User: The target is a SWIM-type domain-containing protein from an unclassified Richelia, possibly just one domain of it: MQVSSALQSQVLSRYVLRDILYTLGRMNWEYKYNVHDLEYEFWTTGVWVKQAGTIISYRAIAQYWKEAAINQTEQLPVDKVRGGWLVSSIQDFTKKYFVYFNQGKGWQCECMKHRCWSNRIPNELPQLYKALNNKIFCHHVAAAYLHRE

The starting design is a minibinder of 67 residues: QKLSPKARKAFEEIEEEAMEDFRMKAMSLYKKNGGKFTPEQKKKLEDLMAEIEDFLEKFLQDLLKNQ

Computed backbone of the complex, before any changes:
Amino acid sequence: MQVSSALQSQVLSRYVLRDILYTLGRMNWEYKYNVHDLEYEFWTTGVWVKQAGTIISYRAIAQYWKEAAINQTEQLPVDKVRGGWLVSSIQDFTKKYFVYFNQGKGWQCECMKHRCWSNRIPNELPQLYKALNNKIFCHHVAAAYLHRE
Amino acid sequence: QKLSPKARKAFEEIEEEAMEDFRMKAMSLYKKNGGKFTPEQKKKLEDLMAEIEDFLEKFLQDLLKNQ
């Protein structure tokens, strides 16, 4: 399986990896290593982490990103507009992303993360895509989803 | 659909046990091969992980059905 380095860095940083390892209890048991020294490799079935001597399943990675998207929604301004929602960037509330629902593709967002992941993950990380229930879910989509009433 | 707290704990315990079995096999092969995996060993470990994921998915569906 070939995964581009750009996609790898978007899906998993050393800090995201540390957070996942901590949640799985691997950091609490035998952790003696610096996060900057972590070595990992994307495999077909998950991400191998040398220092932990284990694989991080794509289910665990998907769960992390689902929770991260939801946890970031509380502070985002959302404006209902014709055809969808305008959701502010978390870094700059004057910048807005259009979010809409497409019957064939599901929830869509203009942000660079959603576009990149939608274009790349189904082909490069199919087991991560499956663990995401074949849906790409950024925090702008999560925010719009919570306001869909 | 969400698991009850008891069902979630049961799933997490079985998941941890299965992942510990994976880790023990992976580290055994890693030590045997001097700190690397051959392509054949990597494939065997990937196949094992796929089997674990299939088992866990079936167990999760059983828990959801019975709660």

How does it sit on the target?

Reply: The calculation finds no dependable placement for it. All structures and binding effects discussed here are computed, not measured. Each trial makes a substitution in the binder and is compared with the reference, the best design up to that point.

User: What does R23V do, in the first helix?

Reply: It is predicted to impair binding. Neither the long, charged arginine nor the small, branched valine gives a reliable pose, so there are no contacts to explain the difference. The starting design remains the reference.

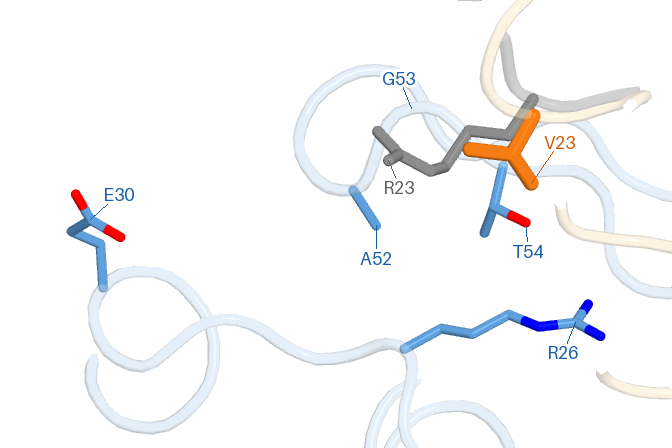
R23V near target R26, G53 and T54, with the old side chain gray, the new one orange and target residues blue. Each close-up shows one of several predicted models, with close polar atoms joined by dashes; the description keeps to bonds found in a majority of the models.

User: And M27Q, a turn further along?

Reply: The modelled interface improves, and M27Q is carried forward. The binder now has a credible pose, with Q27 resting against target G53. Glutamine is about as long as methionine but has a polar tip, which may suit the exposed backbone around a glycine.

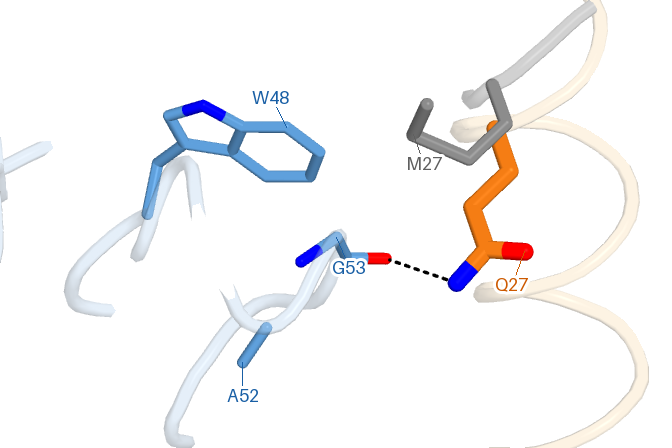
M27Q with target W48, A52 and G53.

User: What about R23Q on this new reference?

Reply: Predicted binding is reduced. R23 lies against target R26 and T54, while glutamine touches only T54. Removing a positive charge near R26 might seem helpful, but the packing on R26 goes too, as does its salt bridge with binder E16. Arginine's reach may outweigh the repulsion.

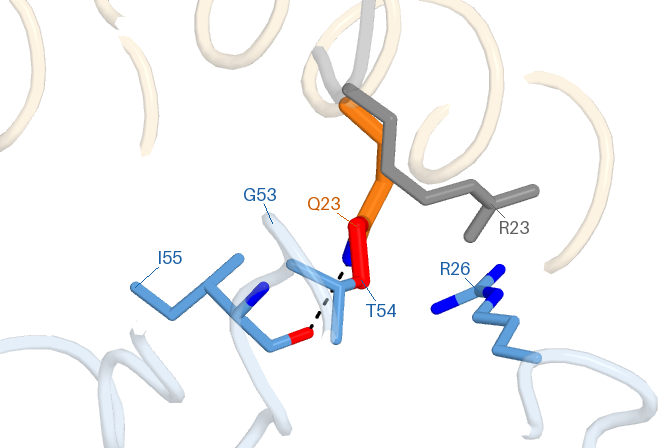
R23Q with target R26, G53, T54 and I55.

User: Next is E16S, also in the first helix.

Reply: This is predicted to boost binding, so the reference becomes M27Q/E16S. Glutamate forms a salt bridge with target R26, whereas the short serine only grazes it. The contacts do not explain the gain, but they show that this particular salt bridge is dispensable.

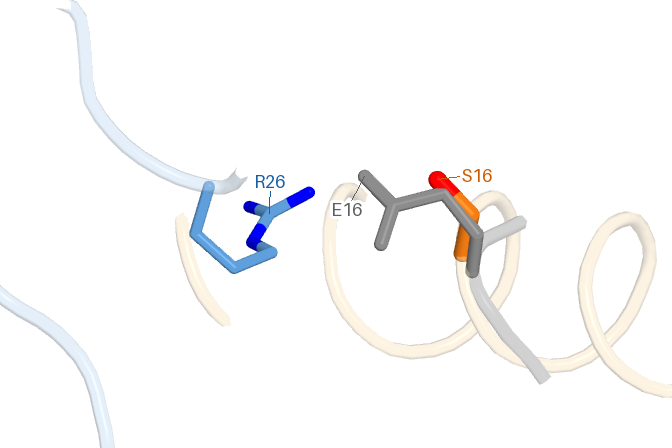
E16S with target R26.

User: How does E46A fare, in the second helix?

Reply: The modelled interface deteriorates sharply. E46 packs against target W43 and hydrogen-bonds to the backbone of T44, in a target loop. Alanine has neither the reach nor the polar atoms to do this, and the binder loses its defined pose, suggesting that E46 is an anchor.

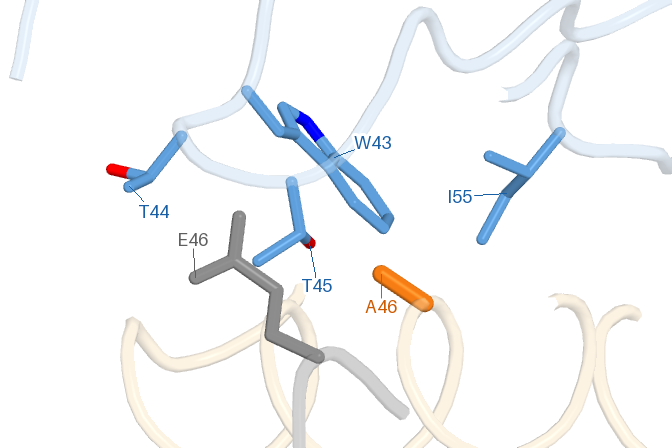
E46A with target W43, T44, T45 and I55.

User: What happens with Y30M, late in the first helix?

Reply: Predicted binding is essentially unchanged, and the reference keeps tyrosine. Y30 lies against target W48 and K50, while methionine contacts only W48. A flexible hydrophobic side chain apparently serves about as well as the ring.

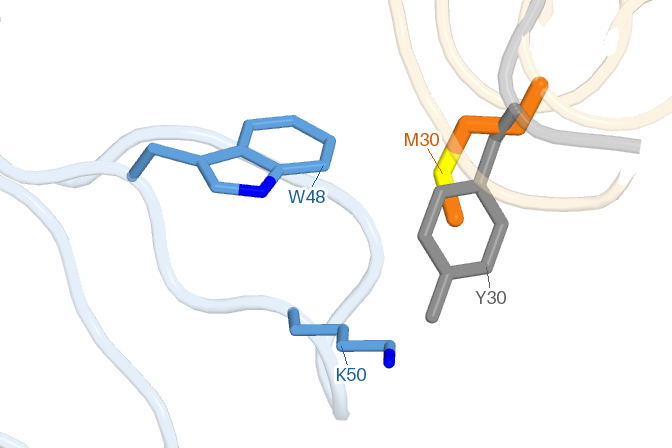
Y30M with target W48 and K50.

User: And E46D, which keeps the charge?

Reply: It is disfavored by the calculation. Aspartate hydrogen-bonds to target T44 and T45, including the T45 backbone, and packs on T44. However, glutamate's contact with W43 is gone, and binder M49 leaves target S57. The shorter acid probably reaches the loop at the expense of the surrounding fit.

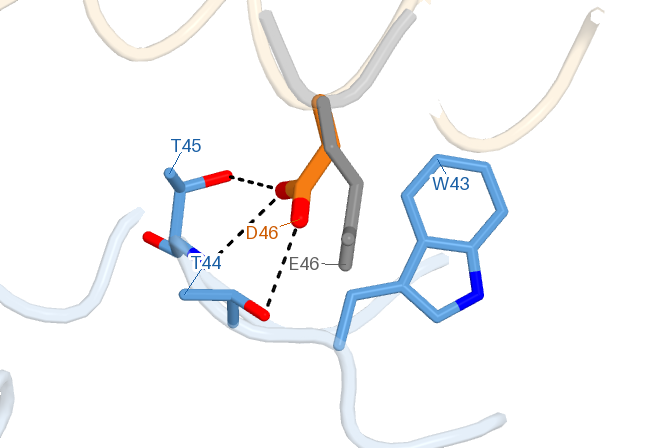
E46D with target W43, T44 and T45.

User: What about E46M?

Reply: Predicted binding falls steeply, and no reliable pose remains. Methionine is similar in length to glutamate but cannot replace its hydrogen bond to the target T44 backbone. Length alone seems insufficient.

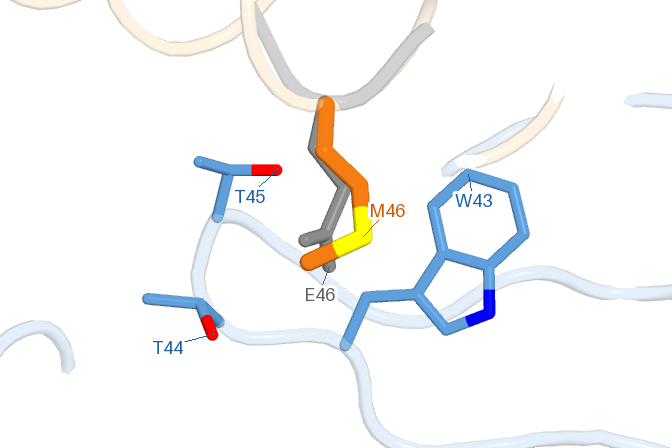
E46M with target W43, T44 and T45.

User: What does Q27M do, restoring the original residue?

Reply: It is strongly disfavored by the calculation. In the current reference Q27 only brushes target A52 and G53, while methionine packs against G53. The contacts do not account for the loss, though both directions of this swap favor glutamine.

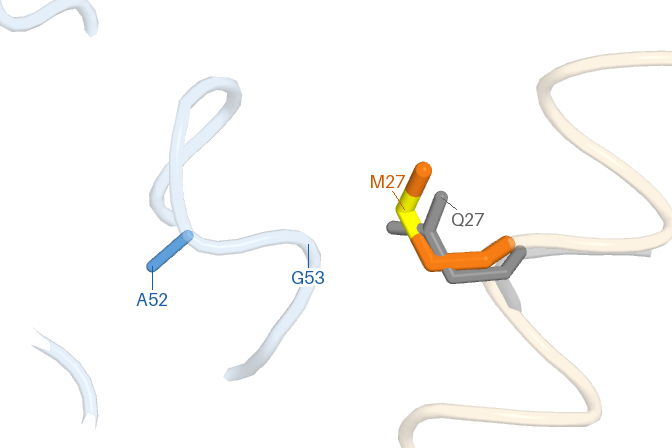
Q27M with target A52 and G53.

User: How about E53D, in the second helix?

Reply: The modelled interface deteriorates. Both acids form a salt bridge with target R59, so the pairing itself survives. Aspartate's shorter reach may make the geometry less comfortable, but the contacts leave that open.

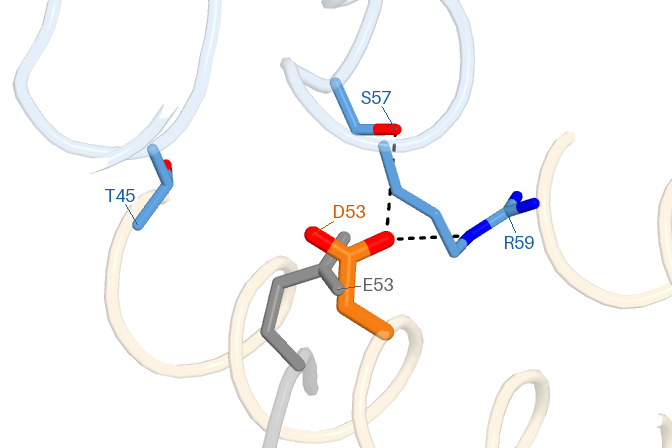
E53D with target T45, S57 and R59.

User: And L45F, in the same helix?

Reply: This is predicted to impair binding severely. L45 packs against target W43, and with phenylalanine the binder has no settled placement. The larger, rigid ring may not fit the space that leucine fills beside the tryptophan.

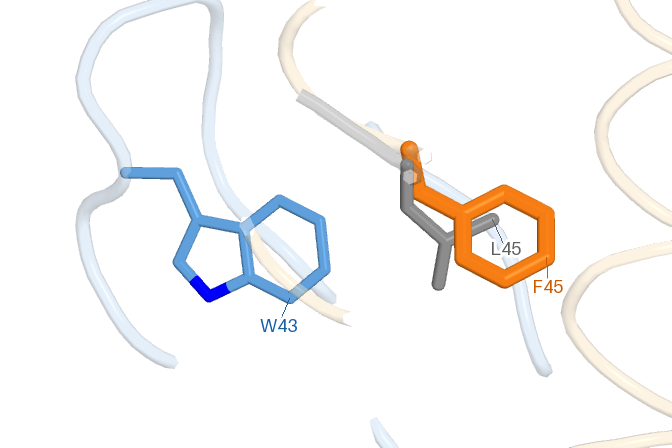
L45F with target W43.

User: What does F11Y do, early in the first helix?

Reply: Predicted binding is greatly reduced. F11 rests against target R59, whereas the tyrosine variant has no trustworthy pose. The only addition is a hydroxyl, which might crowd its neighbors or be buried without a partner.

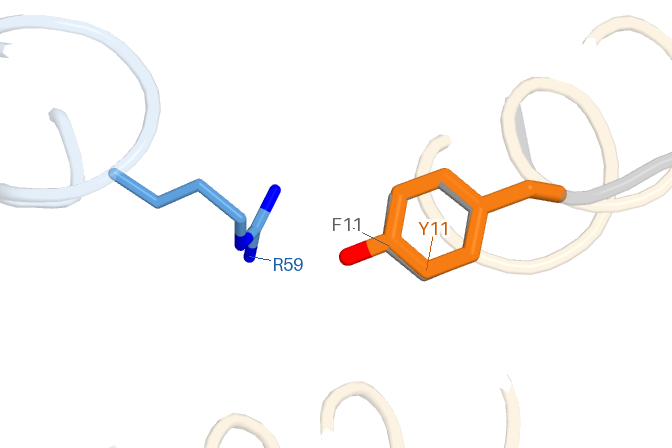
F11Y with target R59, the variant laid onto the earlier design's pose.

User: What about reversing a charge with E46K?

Reply: The calculation heavily disfavors it, and the pose again becomes uncertain. Glutamate can accept a hydrogen bond from the target T44 backbone, while lysine's amine can only donate. Of the replacements tried here, only the other acid preserves a defined pose.

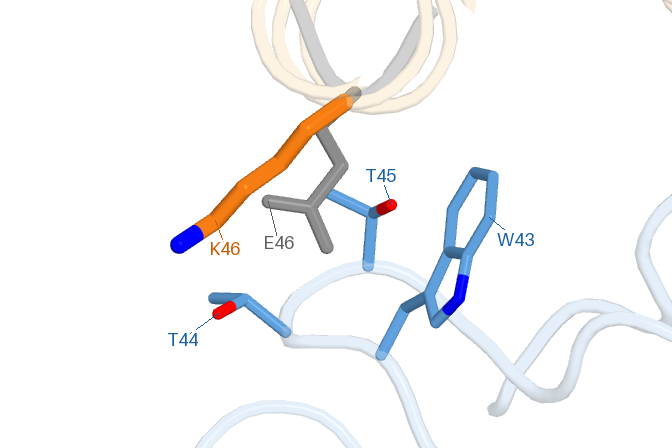
E46K with target W43, T44 and T45, the variant laid onto the earlier design's pose.

User: How does E20F fare, midway along the first helix?

Reply: It is predicted to diminish binding. E20 forms a salt bridge with target R26, and phenylalanine finds no lasting contact. An aromatic ring can stack on arginine in principle, but here the charge pair seems to be lost for nothing.

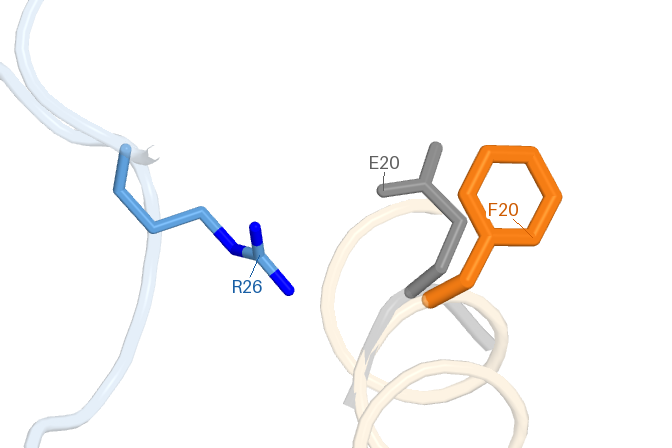
E20F with target R26.

User: And E53Q?

Reply: Predicted binding is reduced. Glutamine gives up the salt bridge with target R59, instead touching T45 and hydrogen-bonding to its backbone. Binder M49 also loses contact with target S57. Together with E53D, this suggests that the position needs both charge and length.

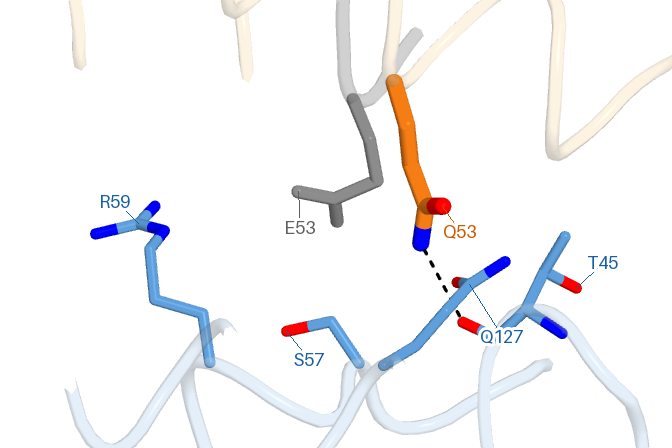
E53Q with target T45, S57 and R59.

User: What happens with E20Y?

Reply: The modelled interface deteriorates. Like phenylalanine, tyrosine loses the salt bridge with target R26 and makes no persistent contact of its own. Binder Q27 gains packing on target G53, which apparently does not compensate.

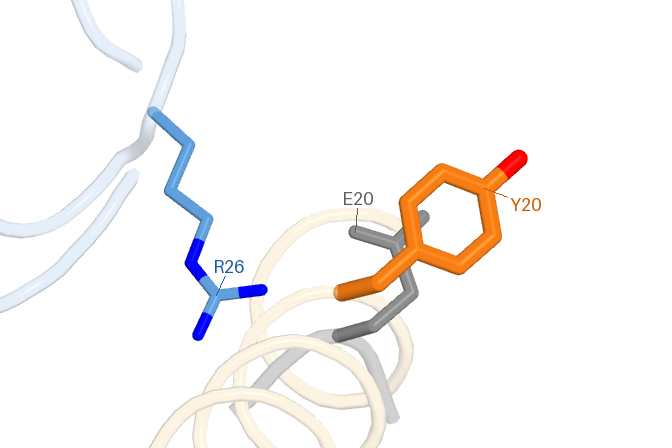
E20Y with target R26.

User: What does E15N do, in the first helix?

Reply: It is predicted to boost binding greatly, making M27Q/E16S/E15N the reference. E15 only skims target R59, whereas asparagine hydrogen-bonds to the backbone of target L24, and the pose shifts. Binder M19 now packs on target R26, R23 moves from target T54 to G53, and E46 adds packing on target T44. Binder Y30 and M49 lose their contacts with target W48 and T45, respectively.

Asparagine's amide can donate a hydrogen bond, which glutamate's carboxylate cannot. The gain may reflect both that bond and the reseating of the binder.

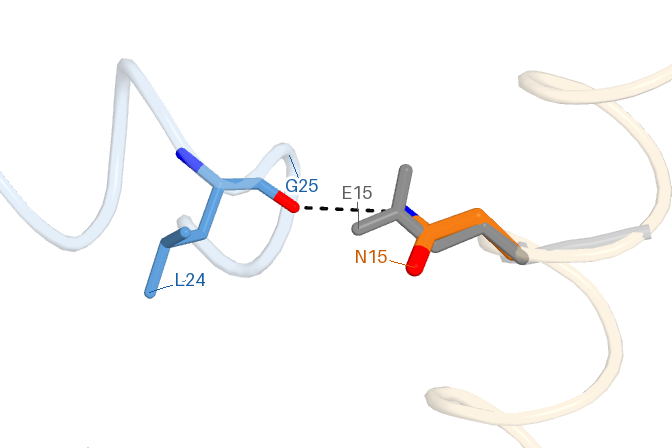
E15N with target L24 and G25, the old binder laid onto the new pose.

User: How does E46M fare on this reference?

Reply: Predicted binding drops sharply. E46 now packs on target W43, T44 and T45, and hydrogen-bonds to both threonine backbones and the T45 side chain. Methionine keeps that packing, and binder M49 gains contact with target R26, but the hydrogen bonds vanish. This points to the polar interactions as a major part of glutamate's contribution.

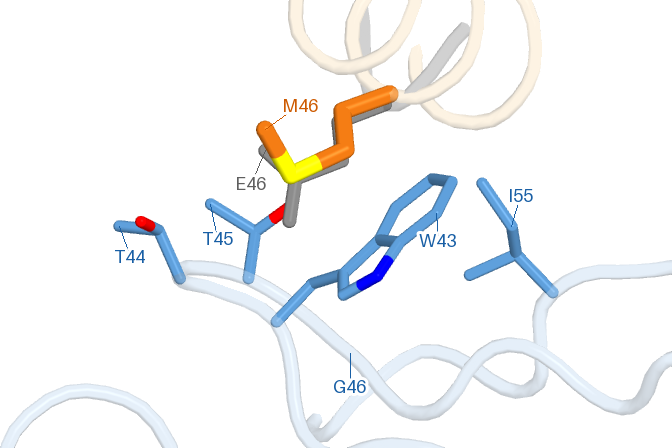
E46M with target W43, T44 and T45.

User: And E53K?

Reply: The modelled interface deteriorates markedly. In the shifted pose, E53 forms a salt bridge with target R26 and a hydrogen bond with S57. Lysine keeps only the hydrogen bond. Binder R23 gains contact with target A52, but N15 loses its bond to target L24, and binder D54 its salt bridge with target R59. A positive charge near these arginines probably unsettles the whole patch.

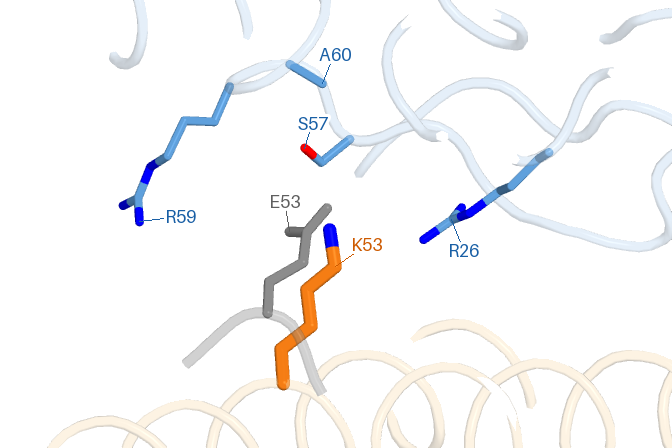
E53K with target R26, S57 and R59.

User: Which design comes out best overall?

Reply: E15N/E16S/M27Q, which has a confidently modelled interface and far better predicted binding than the start. Its sequence is: QKLSPKARKAFEEINSEAMEDFRMKAQSLYKKNGGKFTPEQKKKLEDLMAEIEDFLEKFLQDLLKNQ

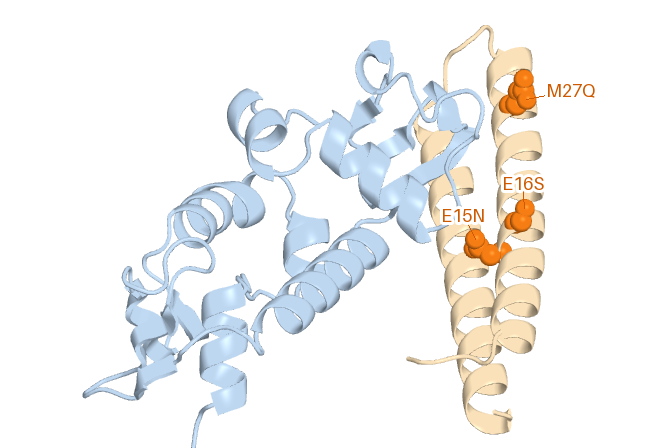
The whole final complex, with the target pale blue, the binder pale orange and side chains that differ from the start as orange spheres.

User: So what does this target want from a binder?

Reply: The predictions favor a glutamate at binder position 46, hydrogen-bonding to the target's T44 and T45 loop, with a leucine at 45 against target W43. They also favor acids facing the target's arginines: E53 pairs with R26, and D54 with R59. Along the first helix, they favor asparagine at 15 for the target L24 backbone, serine over glutamate at 16, arginine at 23 and glutamine over methionine at 27.

Packing completes the modelled interface. Binder M19 meets target R26, F22 meets T54 and I55, A26 meets W48, and F37 meets W43 and W48, while binder K42 touches target W43 and pairs with E41. These positions, like D54, are not varied, so their importance is inferred from contacts alone. Binder Y30 lies on target K50, and methionine is tolerated there in the earlier pose.

The predictions argue against shortening, neutralizing or reversing the acids at 46 and 53. In the earlier pose they also disfavor aromatic rings at 20 and 45 and tyrosine at 11. An individual salt bridge or packing contact is no guarantee of better predicted binding, as positions 16 and 27 show.